# Mutating an antibody Fv against a Paracoccus DUF4258 protein

The target was a DUF4258 domain-containing protein from Paracoccus, or possibly one domain of it. Its site comprised a helix, an adjoining acidic loop and exposed strands leading to the C-terminal tail.

Target sequence: MKIVFDQDRPIVDAAEIAALLELDVSGFQDLMHSGKIRSIVERGEGEDEGKVRLTFQSPQWRVRLTCAPDGEVLTVTRAACSFP

Starting Fv: VH: DVQLQESGPSLVKPSQTLSLTCSVTGDSRRIYLASWIRKFPGNRLEYMGFVFYRESSYYNPSLKSRISITRDTSKNQYYLDLNSVTTEDTATYYCANLPLDYWGQGTLVTVSA VL: DIVLTQSPATLSVTPGNSVSLSCRASQSVEHDLHWYQQKSHESPRLLIKYFSELVSGIPSRFSGSGSGTDFTLSINSVETEDFGMYFCQQGYILLSTFGGGTKLEIK

Computed backbone of the complex, before any changes:
């Protein structure tokens, strides 16, 4: 999985992110448009300089991708946002 | 409900490719992250890797040069290919989703000359 | 690369006594730590999900606790059917990993 940067703005494949959130693409797009998925871009400092972390927060899952300066995804974390 | 079942050969010769199929029945759309796990003799478990959207995949580094996990959503199937097997690959192979809510029954594969 | 270290490797117990099994993660796995039981020739059986949630149908003598990097599976009043292997598994950092296991055996 690789992230492409356009003028320092990360471009992600919506279908890949949707799958990690356990949504089909239309469900992902609907939640994005209604503001129920929050996306955050964080840039690394110090020892992590040049790395970028993308966070997608849905009602069910929080997915984080940490990528190298060239856009290679180094790690993916997925945390459940709620438990029964 | 969702059910998973492994199929494939029970005996493979060294240096060959081990190929297994996981068939998903029931609500197959609930399987977003499709994974393979194996249990060695001696009862250690190893997570082998997963495939998600199309052919995007993550593999255990110890297997990265030899493993391929793919799927065909039109058939509700996903596959494990493990190249260049040795006797060390003798194990019971399971298919499962991640977060491991659904498991297949497991299939024993023996690698022997 | 997450390493899950289970201890002890083997735990011998007389039925009726209580035990605790440890799982330590090399870095935080948040809440995504799960416990499985595996008896000979069987598929793994999920006991505890999300470190402390007892799975439906699992006896209440099983419980889980912990946080972040240190987790415990407790079995109150061990019964003869409880003997076997116990594994922890993390699903927070993809790829998932398993601990090396604890063998629970009769003393």
């Amino acid at each position: 999985m690789k992230i492409v940067f356009d003028q320092d703005r990360p471009i992600v494949d919506a279908a890949e992110i949707a799958a990690l959130l356990e949504l089909d693409v239309s469900g992902f797009q609907d939640l994005m448009h209604s503001g129920k998925i929050r996306s955050i871009v964080e840039r690394g400092e110090g020892e992590d300089e040049g790395k970028v972390r993308l966070t997608f927060q849905s009602p069910q899952w929080r997915v984080r991708l940490t990528c190298a300066p060239d856009g290679e995804v180094l790690t993916v974390t997925r945390a459940a946002c709620s438990f029964p | 409900d969702v059910q998973l079942q492994e199929s494939g050969p029970s005996l493979v010769k060294p240096s060959q490719t081990l190929s297994l199929t996981c068939s998903v029945t029931g609500d197959s759309r609930r399987i977003y992250l499709a994974s393979w796990i194996r249990k060695f003799p001696g009862n250690r478990l190893e997570y082998m890797g997963f495939v998600f959207y199309r052919e995007s995949s993550y593999y255990n580094p110890s297997l990265k040069s030899r493993i391929s996990i793919t799927r065909d959503t039109s058939k509700n199937q996903y596959y494990l290919d493990l190249n260049s097997v040795t006797t060390e690959d003798t194990a019971t192979y399971y298919c499962a989703n991640l977060p491991l809510d659904y498991w297949g029954q497991g299939t024993l594969v023996t690698v022997s000359a | 690369d997450i390493v899950l270290t289970q201890s002890p490797a083997t735990l011998s117990v007389t039925p009726g006594n209580s035990v605790s099994l440890s799982c330590r993660a090399s870095q935080s796995v948040e809440h995504d730590l799960h416990w499985y039981q595996q008896k000979s020739h069987e598929s793994p059986r999920l006991l505890i999900k999300y470190f402390s949630e007892l799975v439906s149908g699992i006896p209440s003598r099983f419980s889980g606790s912990g946080s972040g990097t240190d987790f415990t599976l407790s079995i109150n009043s061990v019964e003869t059917e409880d003997f076997g292997m116990y594994f922890c598994q993390q699903g927070y950092i993809l790829l998932s990993t398993f601990g090396g296991g604890t063998k629970l055996e009769i003393k």

All structures and binding effects were model predictions, and experiments might show otherwise. Binder residues are marked HC (heavy chain) or LC (light chain) and numbered sequentially along each chain; unmarked residues belong to the target. Each mutant was built on the baseline, the best design up to that point.

## HC Y32K and HC Y58L

HC Tyr32 packed against Glu22 and Leu23 and hydrogen-bonded to the Glu22 backbone, while HC Tyr58 rested on Val76. With these two mutations, predicted binding got worse. HC Leu58 still reached Val76, but HC Lys32 made no lasting contact, suggesting that the loop had lost an anchor.

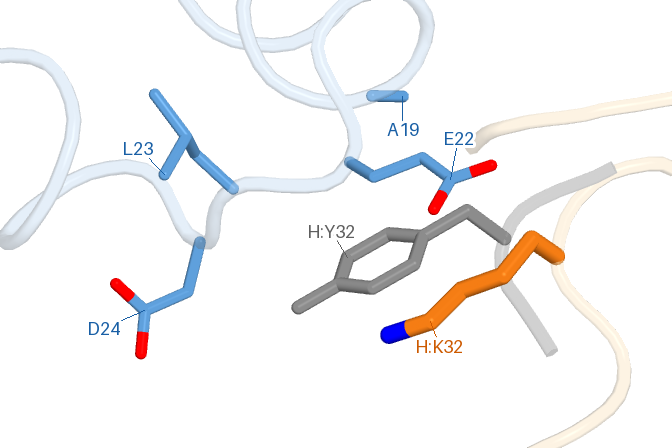
HC Y32K beside Ala19, Glu22, Leu23 and Asp24, with the old side chain gray, the new one orange and target residues blue. The close-ups each come from a single predicted structure, whose polar contacts are dashed; the text goes by what most predictions agree on, which may be fewer bonds.

## HC F52Y and LC Y92P

HC Phe52 covered Glu16, Ala19 and Leu20 on the helix. LC Tyr92 touched Thr77 and Ala79 and paired backbones with Arg78. These mutations were predicted to be highly detrimental to binding, and no reliable complex emerged. Proline, lacking an amide hydrogen, may have disrupted strand pairing, or the added hydroxyl may have fitted the helix poorly.

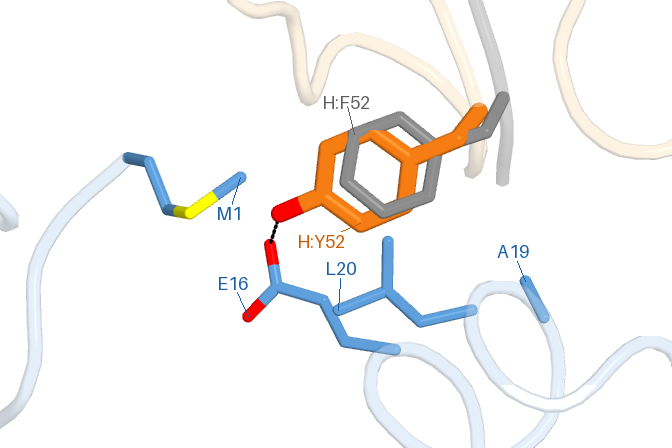
HC F52Y with Met1, Glu16, Ala19 and Leu20.

## HC Y32K and HC A34W

HC Tyr32 held Glu22 and Leu23, whereas HC Ala34 had no stable contact. Modelled binding deteriorated after these mutations. HC Lys32 touched Ala19, Glu22 and Leu23 and formed a salt bridge with Asp24, but the HC Leu98 bond to Arg78 and LC Glu53 contact with Pro84 disappeared. HC Trp34 found no target partner, and its bulk may have displaced neighboring loops.

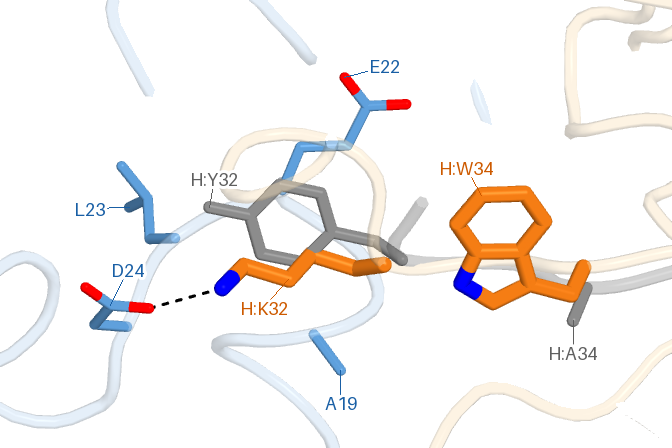
HC Y32K and HC A34W with Ala19, Glu22, Leu23 and Asp24.

## HC Y58D, HC L98A, LC H31F and LC Y92L

HC Tyr58 touched Val76, the HC Leu98 backbone bonded to Arg78, LC His31 met Phe83, and LC Tyr92 lay along Thr77 to Ala79. The computed result was a loss of binding relative to the baseline. Both LC replacements preserved their contacts, while HC Asp58 left Val76 and HC Ala98 only grazed Glu22 and Arg78, making the HC changes the likelier cause.

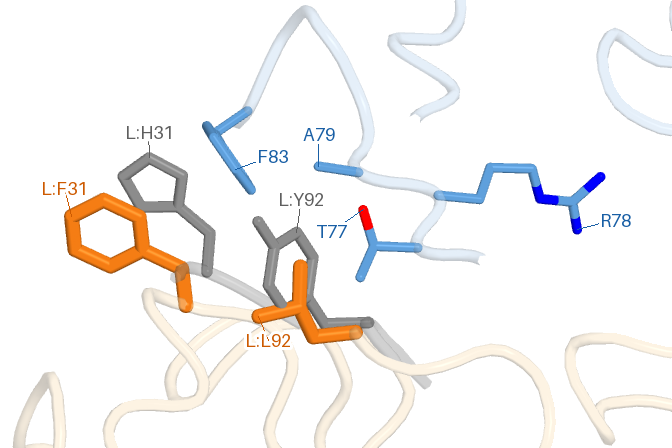
LC Y92L and LC H31F with Thr77, Arg78, Ala79 and Phe83.

## HC Y32R, HC L98Y, LC Y50D and LC E53V

HC Tyr32 and HC Leu98 engaged the acidic loop and Arg78, respectively; LC Tyr50 covered Ala80 and Phe83, and LC Glu53 touched Pro84. This form was predicted to bind worse than the baseline. HC Tyr98 packed against and hydrogen-bonded to Arg78, but HC Arg32 retained only Glu22 packing, and both LC positions largely disengaged. The lost packing probably outweighed the gains, which included a salt bridge from HC Lys64 to Glu72.

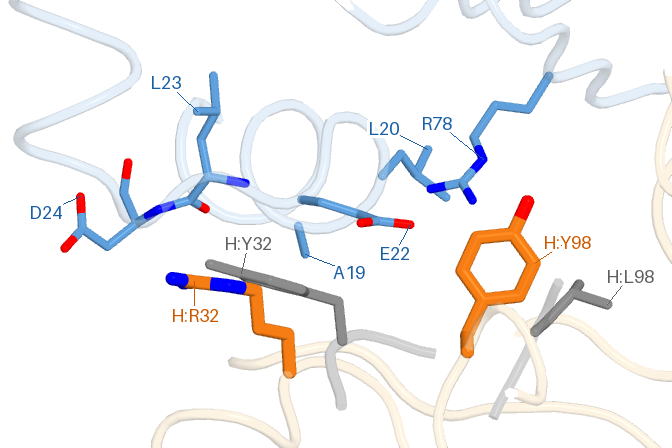
HC Y32R and HC L98Y with Leu20, Glu22, Leu23 and Arg78.

## HC R29S, HC Y32K, HC Y58L and HC P99R

HC Arg29 formed a salt bridge with Asp24, the two tyrosines held the acidic loop and Val76, and HC Pro99 skimmed Glu22, Trp61 and Arg78. For this combination, predicted binding got worse. The first three positions lost nearly all contact. HC Arg99 paired with Glu22 but sat near Arg78, where repulsion may have offset that attraction.

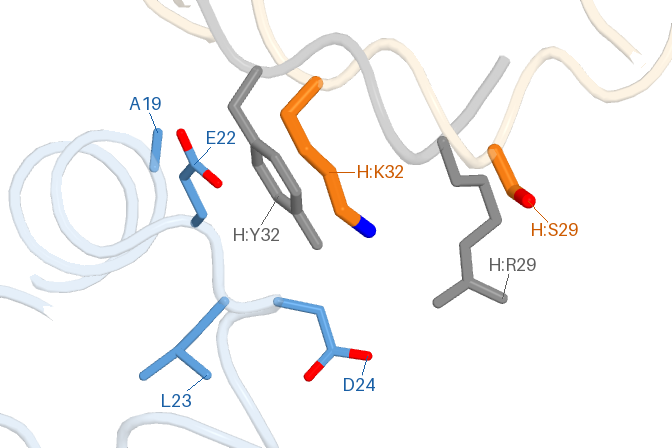
HC Y32K and HC R29S with Ala19, Glu22, Leu23 and Asp24.

## HC Y53M and LC G91S

HC Tyr53 lay against Ala15 and Glu16, and LC Gly91 scarcely reached Arg78. The pair was predicted to be detrimental to binding. HC Met53 left the helix, LC Ser91 added no contact, and HC Leu98 lost its Arg78 bond. Other residues gained helix packing, so the contacts gave no clear explanation.

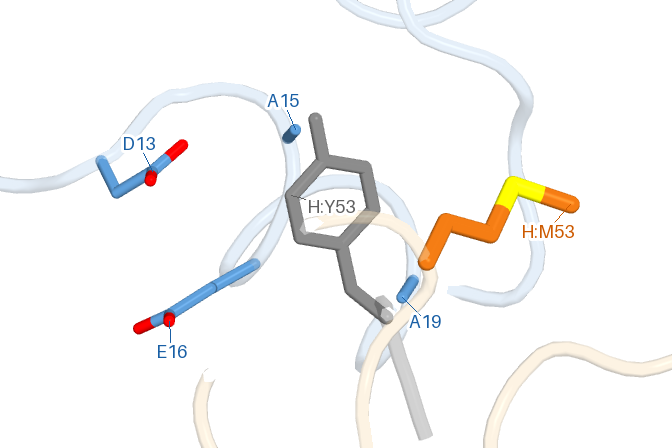
HC Y53M with Asp13, Ala15, Glu16 and Ala19.

## HC S56L, HC P99Y, LC E30A and LC E53L

HC Ser56 hydrogen-bonded to Glu16, HC Pro99 sat near Glu22 and Arg78, LC Glu30 formed a salt bridge with Arg62, and LC Glu53 touched Pro84. Modelled binding deteriorated sharply, and the Fv could not be placed with confidence. Removing two polar interactions while adding bulk was a plausible cause.

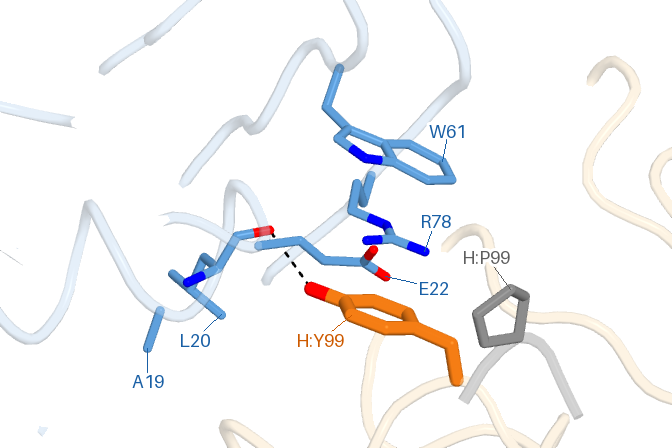
HC P99Y with Ala19, Leu20, Glu22, Trp61 and Arg78.

## HC Y32K, HC P99N, LC E30Y and LC I93Y

HC Tyr32 held the acidic loop and LC Glu30 paired with Arg62; HC Pro99 and LC Ile93 made only glancing contacts. The predicted result was a loss of binding against the baseline. HC Asn99 hydrogen-bonded to Glu22 and Arg78, and LC Tyr93 met Thr77. Such gains apparently did not replace the Arg62 salt bridge or the hydrogen bonds lost at HC positions 32 and 98.

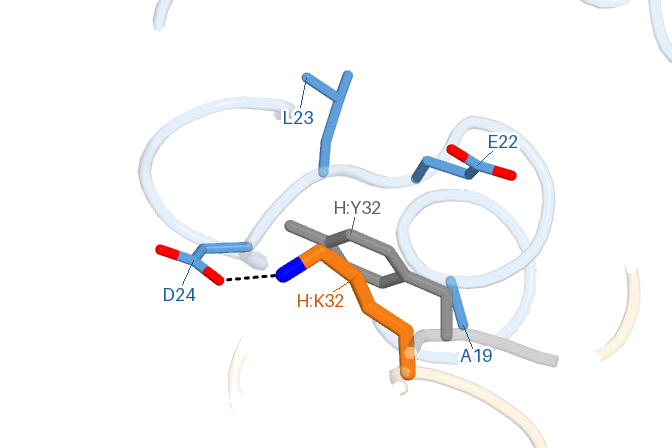
HC Y32K with Ala19, Glu22, Leu23 and Asp24.

## HC L98F and LC D32E

HC Leu98 bonded to Arg78 through its backbone, while LC Asp32 hardly reached that residue. This form was predicted to bind better than the baseline and replaced it. HC Phe98 packed against Arg78, and LC Glu32 touched Ala79 and hydrogen-bonded to the Ala80 backbone. Aromatic rings pair well with arginine, and glutamate reaches one carbon farther than aspartate, so either could have helped. Elsewhere, packing was gained on Met1 and Trp61 but lost at HC Tyr53 and HC Tyr58.

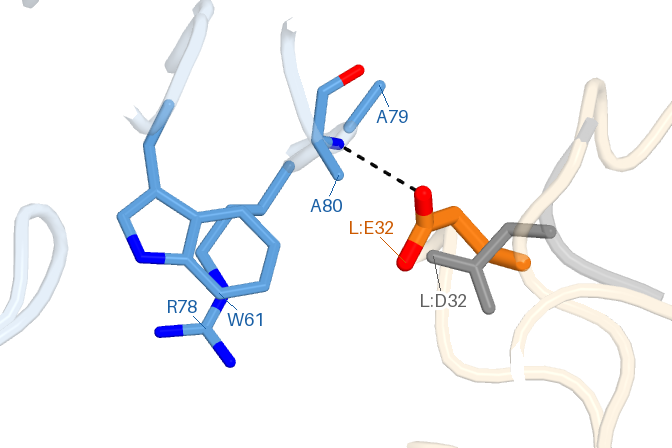
LC D32E with Trp61, Arg78, Ala79 and Ala80.

## HC S56G and LC E32S

HC Ser56 bonded to Glu16, and LC Glu32 to the Ala80 backbone. With both shortened, predicted binding got much worse. Both hydrogen bonds vanished, probably for lack of reach, and new contacts from HC Arg54 to Asp13 and Glu16 did not compensate.

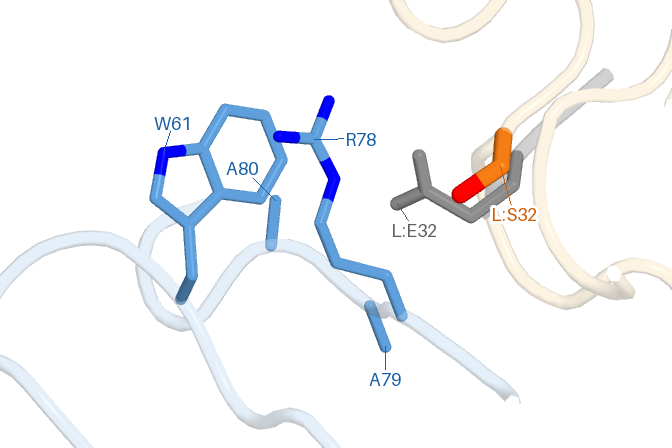
LC E32S with Trp61, Arg78, Ala79 and Ala80.

## HC L33I, HC R54S, LC Y50N and LC E53Q

HC Leu33 touched Leu20, HC Arg54 had no lasting partner, LC Tyr50 covered Trp61 and Ala80, and LC Glu53 met Pro84. Modelled binding improved, and all four mutations joined the baseline. HC Ile33 packed against Ala19, and HC Ser54 took over the Glu16 hydrogen bond from HC Ser56. HC Ser57 paired backbones with Met1, HC Tyr58 regained Val76, and framework HC Lys64 formed a salt bridge with Glu72. Both LC contacts faded and HC Tyr32 left Glu22 and Leu23, suggesting a favorable redistribution of contacts that no single mutation could be credited with.

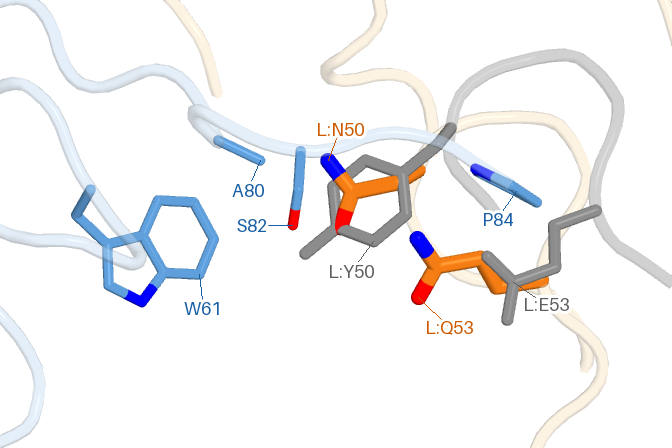
LC Y50N and LC E53Q with Trp61, Ala80, Ser82 and Pro84.

## HC I33V, HC S54K, HC P99D and LC E32F

The original residues contacted Ala19, Glu16, Glu22 and the Ala79–Ala80 segment, respectively. The computed result was a large loss of binding relative to the baseline, with no dependable bound arrangement. HC Asp99 may have repelled Glu22, and the LC Phe32 side chain could not have supplied the Ala80 hydrogen bond.

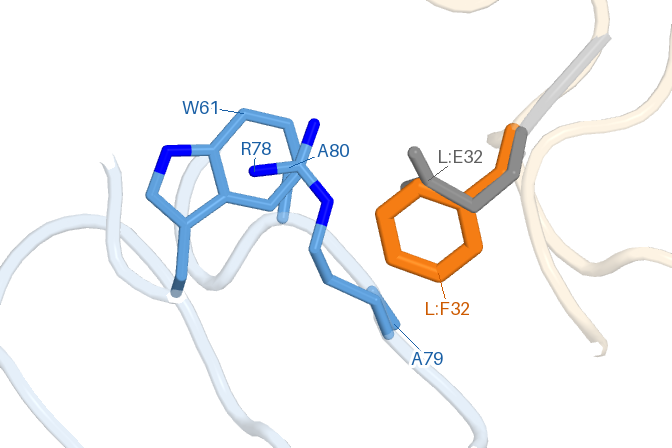
LC E32F laid onto the earlier design's pose, with Trp61, Arg78, Ala79 and Ala80.

## HC Y58L and LC N50Y

HC Tyr58 rested on Val76, while LC Asn50 brushed Trp61 and Ala80. This form was predicted to perform worse than the baseline. The restored LC Tyr50 packed against Trp61, but HC Leu58 lost Val76, which may have been the more valuable contact.

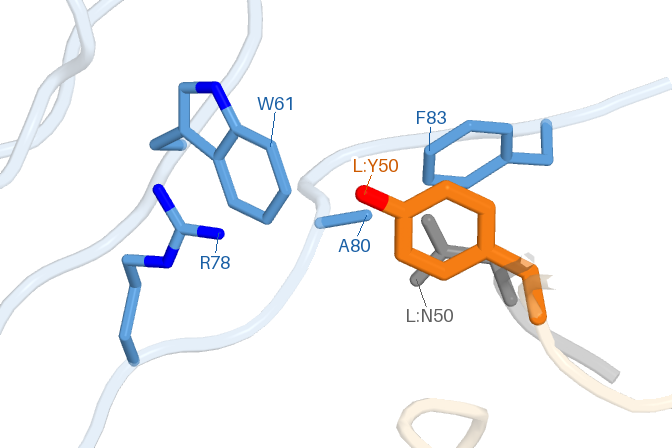
LC N50Y with Trp61, Arg78, Ala80 and Phe83.

## HC I33F, HC S54V, HC F98W and LC S52Y

HC Ile33 touched Ala19, HC Ser54 bonded to Glu16, HC Phe98 spanned Leu20 and Arg78, and LC Ser52 grazed Pro84. With these mutations, predicted binding got worse. LC Tyr52 bonded to the Pro84 backbone and HC Phe33 kept Ala19, but HC Val54 lost the hydrogen bond and HC Trp98 lost Leu20. Contacts from HC Ser57, HC Tyr58 and HC Lys64 also disappeared, probably adding to the cost.

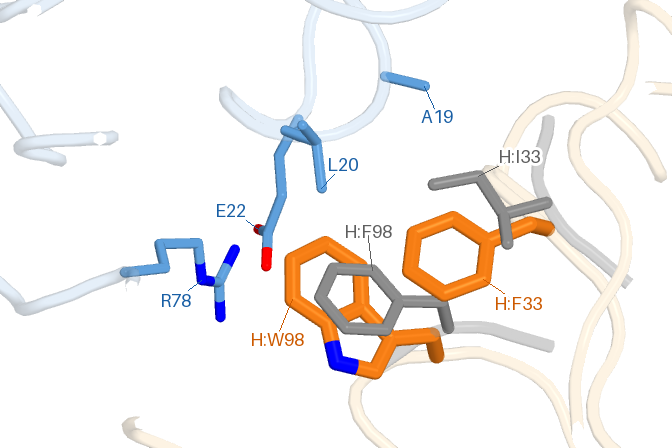
HC F98W and HC I33F with Ala19, Leu20, Glu22 and Arg78.

## HC Y32K and LC I93Y

HC Tyr32 now packed only against Asp24, and LC Ile93 skimmed Val76 and Thr77. The pair was predicted to be roughly neutral for binding, and the baseline was kept. HC Lys32 merely brushed Ala19, while LC Tyr93 met Thr77 and HC Tyr58 bonded to the Leu74 backbone. The gains may have balanced the loss, or HC Tyr32 may have mattered less in this baseline.

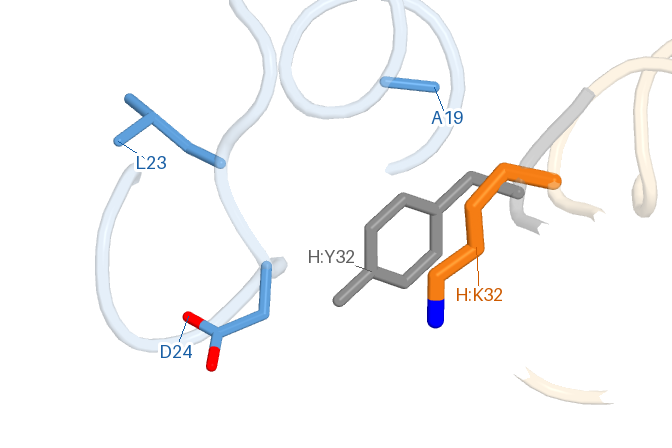
HC Y32K with Ala19, Leu23 and Asp24.

## HC S54K and HC F98L

HC Ser54 bonded to Glu16, and HC Phe98 lay against Leu20 and Arg78. Modelled binding deteriorated after their replacement. HC Lys54 touched Ala15 without pairing with Glu16, and HC Leu98 made only marginal contact. HC Ser57, HC Tyr58 and HC Lys64 again disengaged, suggesting that their placement depended on one or both mutated positions.

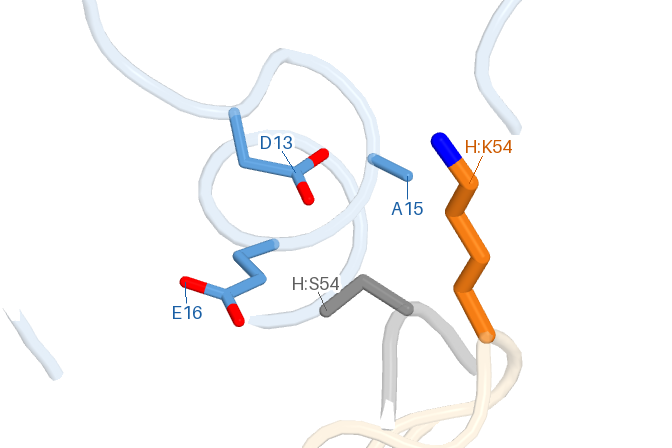
HC S54K with Asp13, Ala15 and Glu16.

## HC F52A, LC E32P, LC Y92D and LC I93L

HC Phe52 covered Met1 and the helix, LC Glu32 and LC Tyr92 bonded to the strand backbone, and LC Ile93 grazed Val76 and Thr77. The predicted result was a large loss of binding against the baseline. The Fv shifted, HC Ala52 barely reached Ala19, and both hydrogen bonds and the Arg62 salt bridge were lost. A salt bridge from LC Asp92 to Arg78 and LC Leu93 packing on Val76 were apparently poor substitutes.

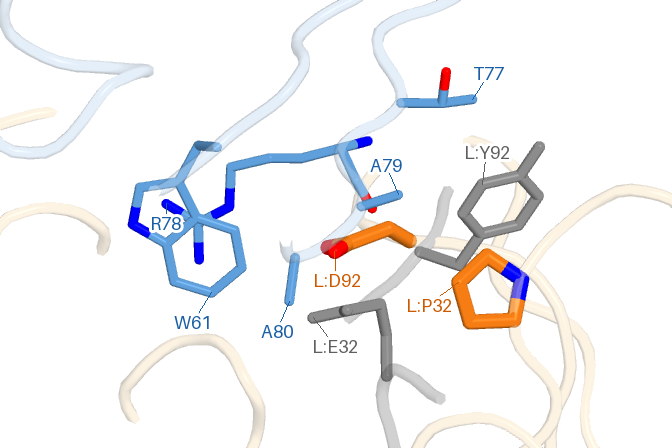
LC Y92D and LC E32P with Trp61, Thr77, Arg78, Ala79 and Ala80.

## The design with HC L33I, R54S and L98F and LC D32E, Y50N and E53Q

The best design carried these six mutations and was predicted to bind far better than the starting Fv, with a confidently modelled interface.

Final Fv: VH: DVQLQESGPSLVKPSQTLSLTCSVTGDSRRIYIASWIRKFPGNRLEYMGFVFYSESSYYNPSLKSRISITRDTSKNQYYLDLNSVTTEDTATYYCANFPLDYWGQGTLVTVSA VL: DIVLTQSPATLSVTPGNSVSLSCRASQSVEHELHWYQQKSHESPRLLIKNFSQLVSGIPSRFSGSGSGTDFTLSINSVETEDFGMYFCQQGYILLSTFGGGTKLEIK

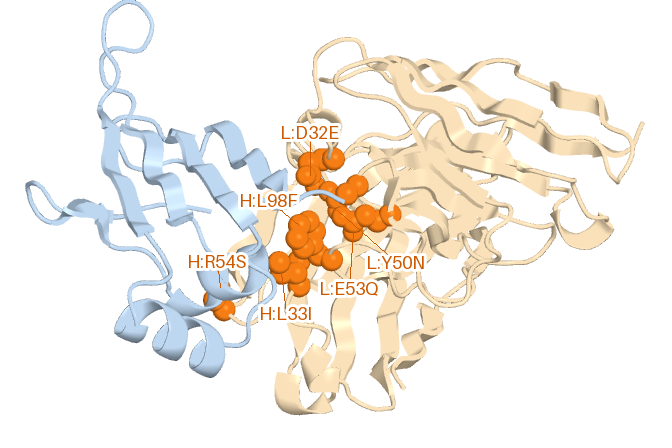
The final complex, with the target pale blue, the binder pale orange and side chains that differ from the start as orange spheres.

Because mutations were always combined, individual preferences remained inferences. On the helix, the predictions favored aromatic HC Phe52, aliphatic HC Ile33 and a small hydrogen-bond donor, HC Ser54, facing Glu16. HC Phe98 bridged Leu20 and Arg78. Along the strand, they favored backbone pairing through LC Tyr92 and LC Leu94, the HC Tyr58 ring on Val76, and a side chain long enough to bond to the Ala80 backbone, as in LC Glu32. Salt bridges from LC Glu30 to Arg62 and HC Lys64 to Glu72, with HC Ser57 backbone pairing to Met1, completed the rim.

The predictions disfavored combinations that put proline at LC positions 32 or 92, removed the rings at HC positions 52, 58 or 98, or replaced HC Pro99. Adding positive charge near the acidic helix and loop never improved predicted binding, even when a salt bridge formed.